# Designing a minibinder against a Prevotellaceae ACR protein

A tryptophan on a helix, with acidic loops nearby, marks this site on the target, ACR (COG1399) from Prevotellaceae. The sequence shown may be a single domain of the protein.

Target sequence: MRDLKPFKIDLKALTDQVATYEFKLDDAYFEAIEAPDIQKGNLSVALSIRRIAGSFELSFHIQGFVIVTCDLCLDEMQQPIDTENKLMAKFGEEYSDDDDLIVVPEREGVLDISWFIYEFIDLSVPIKHVHAPGKCNAEMTKKLQELSATRSSLEDGEEAVNPRWAGLEKLKTIIKD

Starting binder, 70 residues: SLEMFMKYLRAYEVVGREAAERGLEGRFEALRRELERLMEEAERAEGEPSDEFYKKLMKKLLRKMFKPPQ

A model of the two together, with the target as the first chain:
């Protein structure tokens, strides 16, 4: 889905006790939101919005897969996703998303859920993710083994820094050691 | 350990890659002290940082650094 308008929910227009929505997400969705981490996948989203005590309870069920990097061989892998998450929303004066109680300005009454869906997807990926045993890319595994075996001779040549990663080097200096 | 290294590497890759591509270094600097505080808490904690700690860190980055304004 390349158009994010369907993710903008008019909460003021909801009249039923419960409203339901379904979305299909593909690579175009990740491109449209300018996703910073996961950029490819194929997923279905079932959303239920229930009116409760002057607020709205949004319940998400997200199923499918995304593409991530295997932590062993560093090649791409499909990571299955099956996660359930909730948000609460209410009307107020100024927009706020500082926690999982979202405040929506009442004069607009519109909540954009596209980014929260991405957060739920990204945060559901296991911290360690690897191919099934024997499924790692053999060519990548061989290259990694060769680098490990020649580590002392490689120490002198490993400082070529990709300019795209300049922020990472700065981050490493700031956060760590 | 390799597991701890991979957790740090993922956080660095997301921040570094996207910050450099999007000019978000200012947002990173505004969040930097909070990130440092979280990392110091993790270093003082017994053993490795938990998966919950890494997810808390990633959630802060996604919501506070990368999310566009509504």
């Amino acid at each position: 889905m390349r158009d994010l308008k369907p993710f903008k929910i008019d909460l003021k227009a909801l009249t039923d006790q419960v409203a339901t929505y379904e979305f299909k997400l593909d690579d175009a969705y990740f491109e449209a939101i300018e996703a910073p981490d996961i950029q490819k996948g194929n997923l279905s989203v079932a959303l239920s919005i229930r009116r409760i005590a002057g607020s709205f309870e949004l319940s998400f069920h997200i199923q499918g897969f995304v593409i991530v990097t295997c932590d062993l061989c560093l090649d791409e892998m499909q990571q299955p996703i099956d996660t359930e998450n909730k948000l609460m929303a209410k009307f107020g004066e100024e927009y706020s998303d500082d926690d999982d109680l979202i405040v929506v300005p009442e004069r607009e009454g519109v909540l954009d859920i596209s980014w929260f869906i991405y957060e739920f997807i990204d945060l559901s990926v296991p911290i360690k993710h690897v191919h099934a045993p024997g499924k790692c890319n053999a060519e990548m595994t061989k290259k990694l083994q060769e680098l490990s075996a020649t580590r002392s001779s490689l120490e002198d040549g490993e400082e070529a820094v990709n300019p795209r990663w300049a922020g990472l080097e700065k981050l490493k200096t700031i956060i760590k050691d | 350990s390799l597991e701890m290294f991979m957790k740090y590497l993922r956080a660095y890759e997301v921040v570094g890659r996207e910050a450099a591509e999007r000019g978000l270094e200012g947002r990173f600097e505004a969040l930097r002290r909070e990130l440092e505080r979280l990392m110091e808490e993790a270093e003082r904690a017994e053993g490795e940082p938990s998966d919950e700690f890494y997810k808390k860190l990633m959630k802060k980055l996604l919501r506070k650094m990368f999310k566009p304004p509504q």

All structures and changes in binding described here are computed, not measured. Each design makes substitutions in the reference, meaning the best binder so far, and is compared with it.

## 1. What does changing lysine 67 to arginine do?

It is expected to reduce affinity greatly. In the binder's tail, Lys67 hydrogen-bonds to target Tyr95, forms a salt bridge with Asp97 and rests against Trp115 and Phe116. Arginine keeps the charge, but the complex cannot be modelled reliably, so contacts offer no explanation.

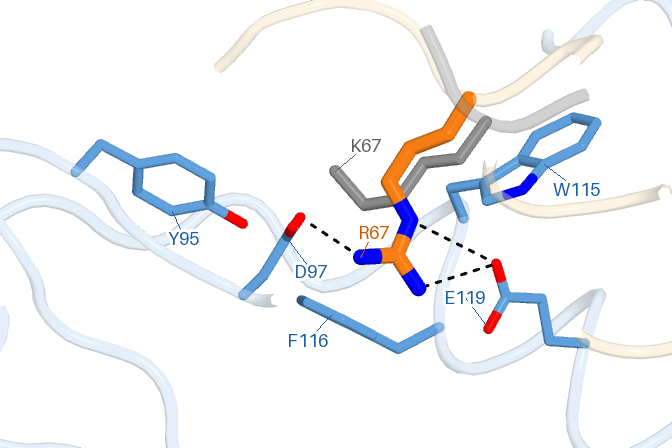
Lysine 67 to arginine, with the old side chain gray, the new one orange, and target residues including Tyr95, Asp97 and Trp115 blue. Dashes in these pictures mark polar contacts in a single prediction; a bond that most other predictions lack is treated as absent in the text.

## 2. How does glutamate 18 to arginine fare?

This substitution is expected to enhance affinity, and the design becomes the reference. On binder helix 1, Arg18 still touches target Pro36 and adds a hydrogen bond to its backbone. A positive charge probably suits this acidic loop better, although the binder also shifts and other contacts change.

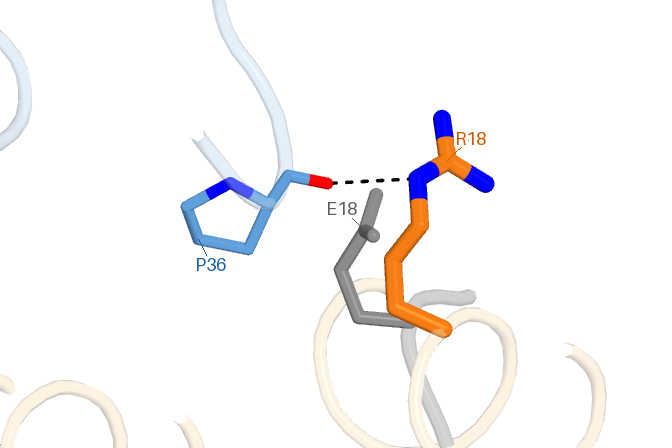
Glutamate 18 to arginine beside target Pro36, with the old binder overlaid on the new pose.

## 3. What follows from arginine 10 to tyrosine?

Predicted affinity falls, so the binder keeps Arg10. Arginine pairs with target Asp71, lies against Ile127 and hydrogen-bonds to its backbone, whereas tyrosine only grazes Asp37. Losing those interactions with little in return is the likely cost.

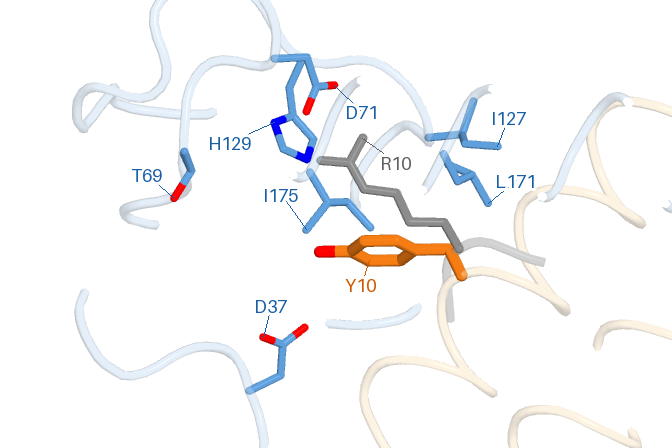
Arginine 10 to tyrosine, with target Asp37, Asp71 and Ile127.

## 4. What is the effect of arginine 63 to lysine?

The exchange is expected to reduce affinity sharply. From binder helix 3, Arg63 hydrogen-bonds to the backbone of target Asp97 and Asp99, touches Phe116 and forms a salt bridge with Glu119. Lysine engages only Asp97. Charge alone seems insufficient, perhaps because arginine's branched guanidinium group can reach several partners at once.

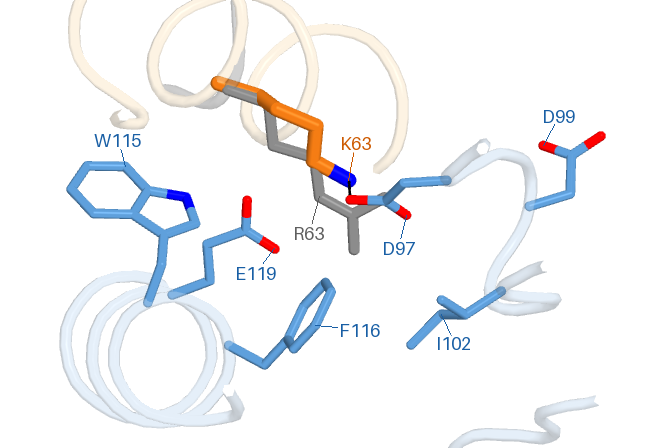
Arginine 63 to lysine, with target Asp97, Asp99, Phe116 and Glu119.

## 5. How does lysine 67 to arginine behave in the current reference?

Again, a large loss of affinity is expected. This time the model shows binder Arg67 keeping the salt bridge to target Asp97 but losing Tyr95, Trp115 and Phe116 as the binder moves. The broader charged group may fit poorly beside these rings.

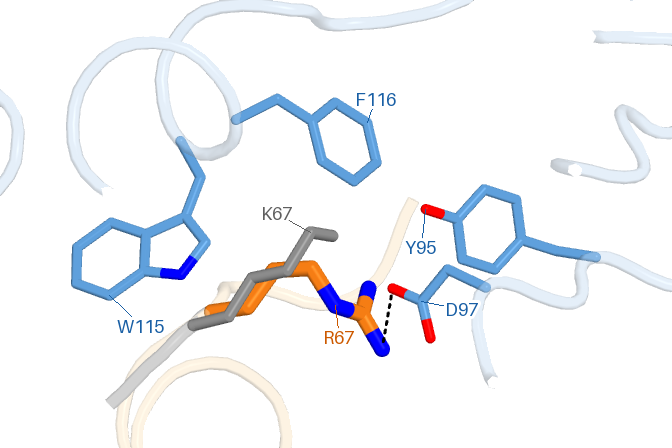
Lysine 67 to arginine, with target Tyr95, Asp97, Trp115 and Phe116.

## 6. What happens with phenylalanine 5 to arginine plus lysine 67 to alanine?

Together they are expected to enhance affinity, and both are carried forward. Binder Phe5 lies against target Lys170, Leu171 and Ile174, while Arg5 finds no lasting partner. Binder Ala67 retains only target Trp115.

As the binder repositions, its Lys59 gains a salt bridge to target Asp99 and its Pro68 meets target Trp115. These gains may outweigh the losses, but neither substitution can be credited alone.

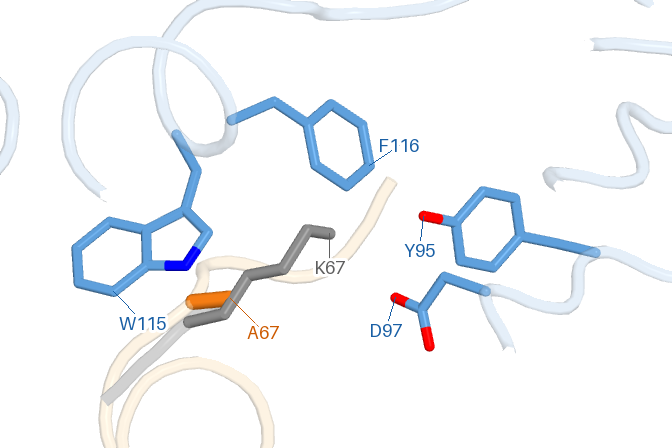
Lysine 67 to alanine, with target Tyr95, Asp97, Trp115 and Phe116.

## 7. What about leucine 62 to tyrosine with arginine 63 to methionine?

This pair is expected to reduce affinity severely. In the reference, binder Leu62 touches target Asp122, and binder Arg63 links the Asp97 loop to Glu119 on the target. The new design has no dependable placement. Methionine cannot reproduce arginine's polar bonds and tyrosine may crowd its neighbours, but their effects cannot be separated.

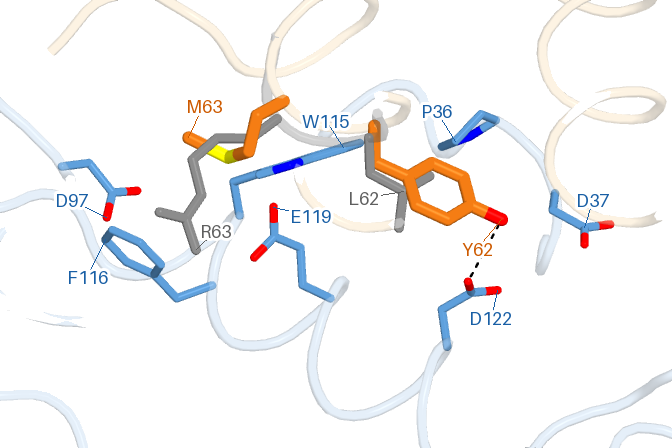
Leucine 62 to tyrosine and arginine 63 to methionine, with target Asp97, Glu119 and Asp122.

## 8. How does phenylalanine 66 to tryptophan compare?

Much weaker binding is predicted. At the end of binder helix 3, either ring contacts target Pro36 and Trp115, so the local partners do not explain the result. The larger ring may disturb the fit elsewhere: despite some new contacts, binder Arg10 and Lys59 lose their salt bridges to target Asp71 and Asp99, respectively.

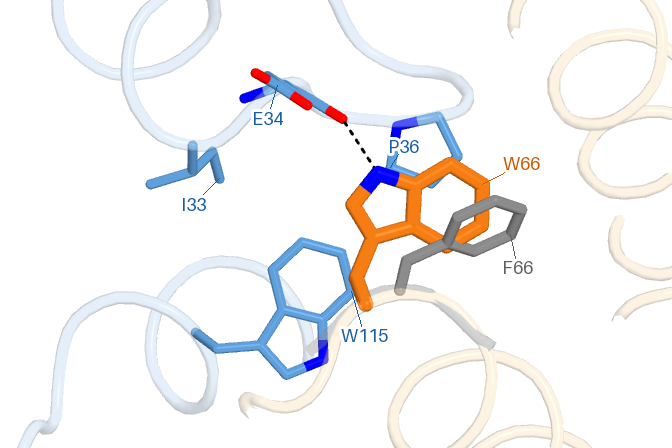
Phenylalanine 66 to tryptophan, with target Pro36 and Trp115.

## 9. What comes of lysine 7 to isoleucine?

Isoleucine is expected to reduce affinity substantially. In the reference, Lys7 on binder helix 1 hydrogen-bonds to the backbone of target Leu123 and Val125. Its replacement touches only target Ile127, and the binder shifts. A short, nonpolar side chain cannot make those bonds, which probably accounts for the drop.

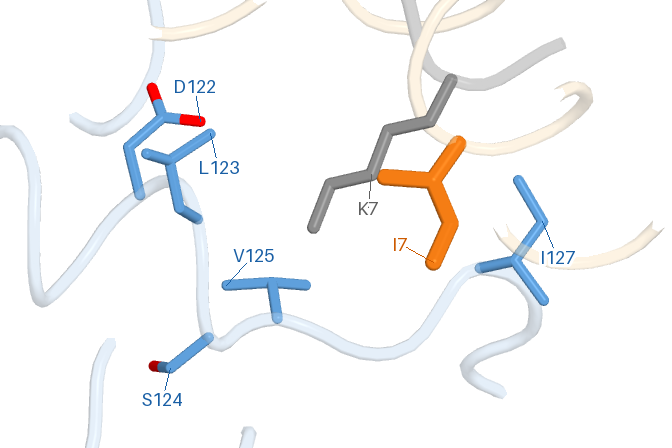
Lysine 7 to isoleucine, with target Leu123, Val125 and Ile127.

## 10. What does arginine 63 to asparagine change?

Expected affinity drops steeply. Binder Asn63 hydrogen-bonds to target Glu119, but the salt bridge is gone, as are the bonds to the Asp97 and Asp99 backbone. A shorter, neutral side chain appears unable to span the target's loop and helix.

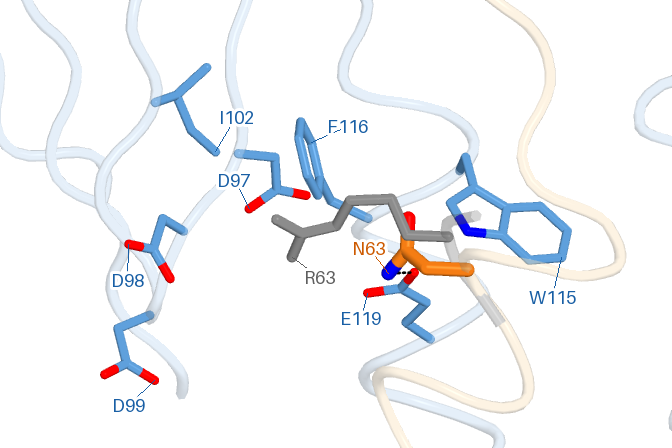
Arginine 63 to asparagine, with target Asp97, Asp99 and Glu119.

## 11. Where does alanine 67 to phenylalanine rank?

It is expected to leave affinity about the same, so the reference keeps Ala67. The ring retains target Trp115 and adds Phe116, while binder Lys59 loses its salt bridge to target Asp99 and binder Lys64 gains one to target Asp98. The changes may roughly cancel.

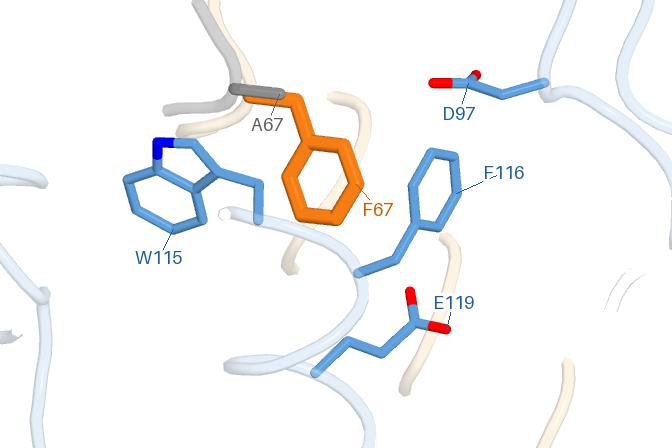
Alanine 67 to phenylalanine, with target Trp115 and Phe116.

## 12. How do lysine 56 to alanine and arginine 63 to proline act together?

They are expected to reduce affinity greatly, and no reliable bound arrangement emerges. The design removes both binder Lys56, which touches target Asp99, and the network around binder Arg63. Proline may also distort helix 3. The result fits the other substitutions at position 63, though position 56 could contribute.

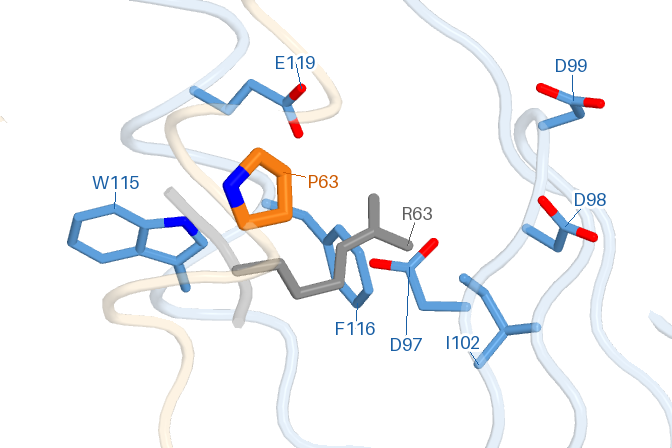
Arginine 63 to proline, with target Asp97, Asp99 and Glu119.

## 13. What results from arginine 10 to lysine plus arginine 18 to lysine?

Little change in affinity is expected, and the reference stands. Binder Lys10 keeps the hydrogen bond to the target's Ile127 backbone and trades the Asp71 salt bridge for a hydrogen bond to His129. Binder Lys18 still touches target Pro36 without bonding to its backbone. Long, positive side chains seem adequate here, at least as a pair.

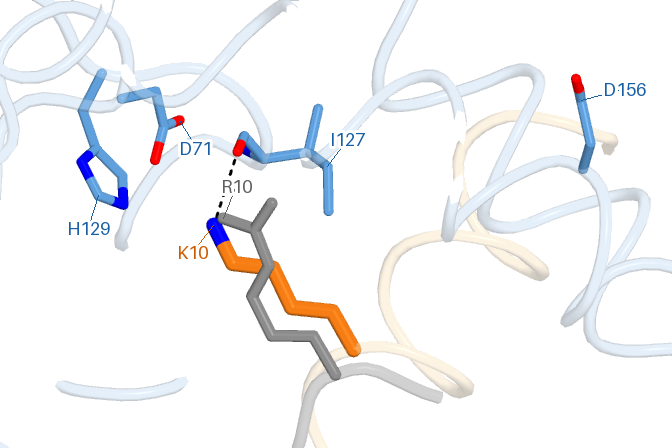
Arginine 10 to lysine, with target Asp71, Ile127 and His129.

## 14. And arginine 18 to histidine?

This design is predicted to bind far more weakly. Binder His18 stays against target Pro36 but hydrogen-bonds to the Glu34 backbone instead. The binder shifts, its Arg22 losing the bond to that same backbone and its Arg10 leaving target Ile127. Since lysine seems tolerated, histidine's shorter reach and mostly neutral ring are likelier causes than the missing Pro36 bond.

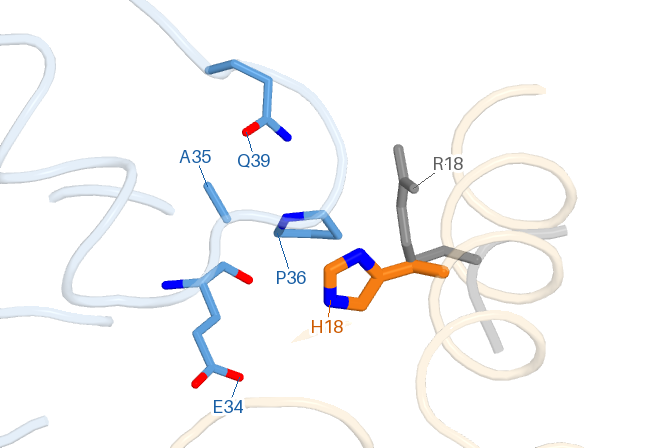
Arginine 18 to histidine, with target Glu34 and Pro36.

## 15. What does methionine 6 to alanine do?

Predicted affinity holds roughly steady, and the reference retains Met6. Methionine rests on target Ile127, which alanine hardly reaches, suggesting that this hydrophobic contact contributes little.

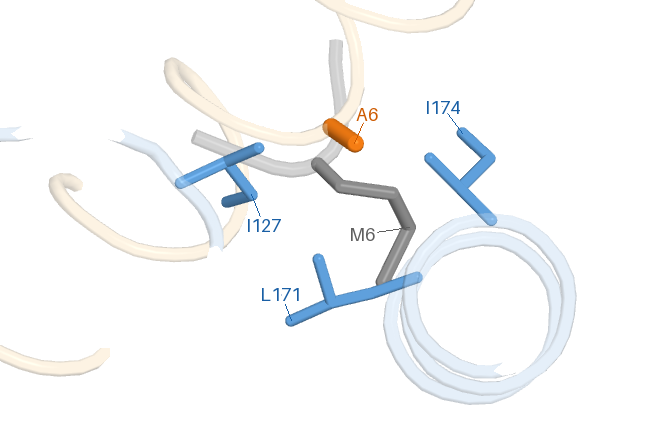
Methionine 6 to alanine, with target Ile127, Leu171 and Ile174.

## 16. How does alanine 11 to leucine fare?

Leucine is expected to enhance affinity and is carried forward. On binder helix 1, Ala11 has no consistent partner, whereas Leu11 reaches target Asp37. Binder Arg10 forms a salt bridge with that aspartate, giving up its bonds to target Asp71 and the Ile127 backbone. Binder Leu62 also gains contact with target Tyr118 and Glu119. Fuller packing is a plausible explanation.

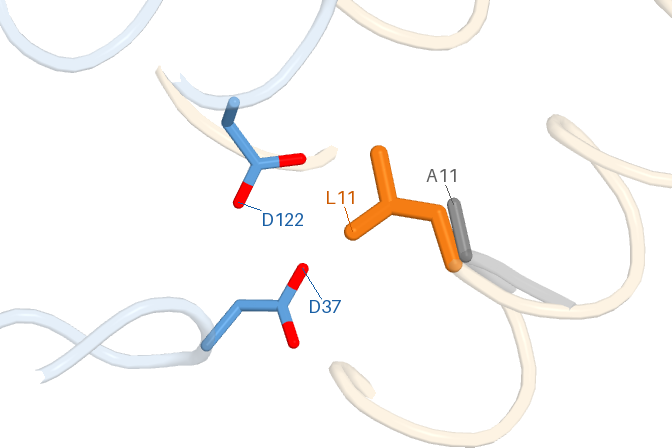
Alanine 11 to leucine, with target Asp37 and Asp122.

## What this target wants from a binder

Design 16 is the best overall, with predicted binding far stronger than that of the starting binder. It carries phenylalanine 5 to arginine, alanine 11 to leucine, glutamate 18 to arginine and lysine 67 to alanine.

Final binder: SLEMRMKYLRLYEVVGRRAAERGLEGRFEALRRELERLMEEAERAEGEPSDEFYKKLMKKLLRKMFAPPQ

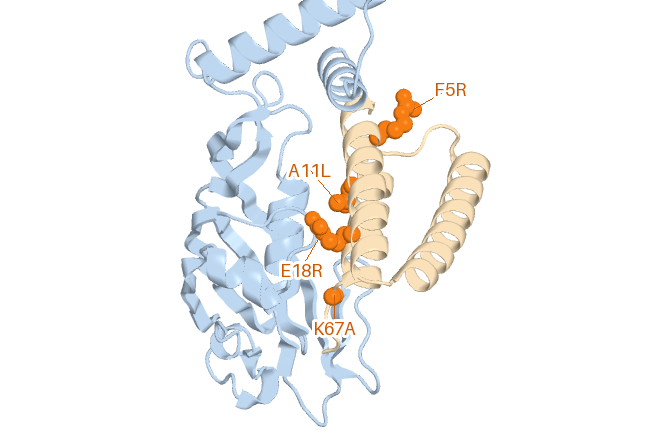
The final complex, with the target pale blue, the binder pale orange and side chains that differ from the start as orange spheres.

The predictions favor long, positive side chains that reach the target's backbone and acidic groups. Binder Arg63 is the clearest case, joining target Asp97, Asp99 and Glu119. They also favor lysine at binder position 7, facing the target's Leu123 and Val125 backbone, and arginines at binder positions 10 and 18, where a pair of lysines does about as well.

For packing, they favor binder Leu11 against target Asp37, and binder Phe66 against target Pro36 and Trp115. Binder Leu62 lies along the target helix, though it is never varied alone. Binder position 67 accepts alanine or phenylalanine, and position 6 methionine or alanine.

In the binder, the predictions argue against replacing Arg63, even with lysine, and against isoleucine at 7, tyrosine at 10, glutamate or histidine at 18, tryptophan at 66 and arginine at 67.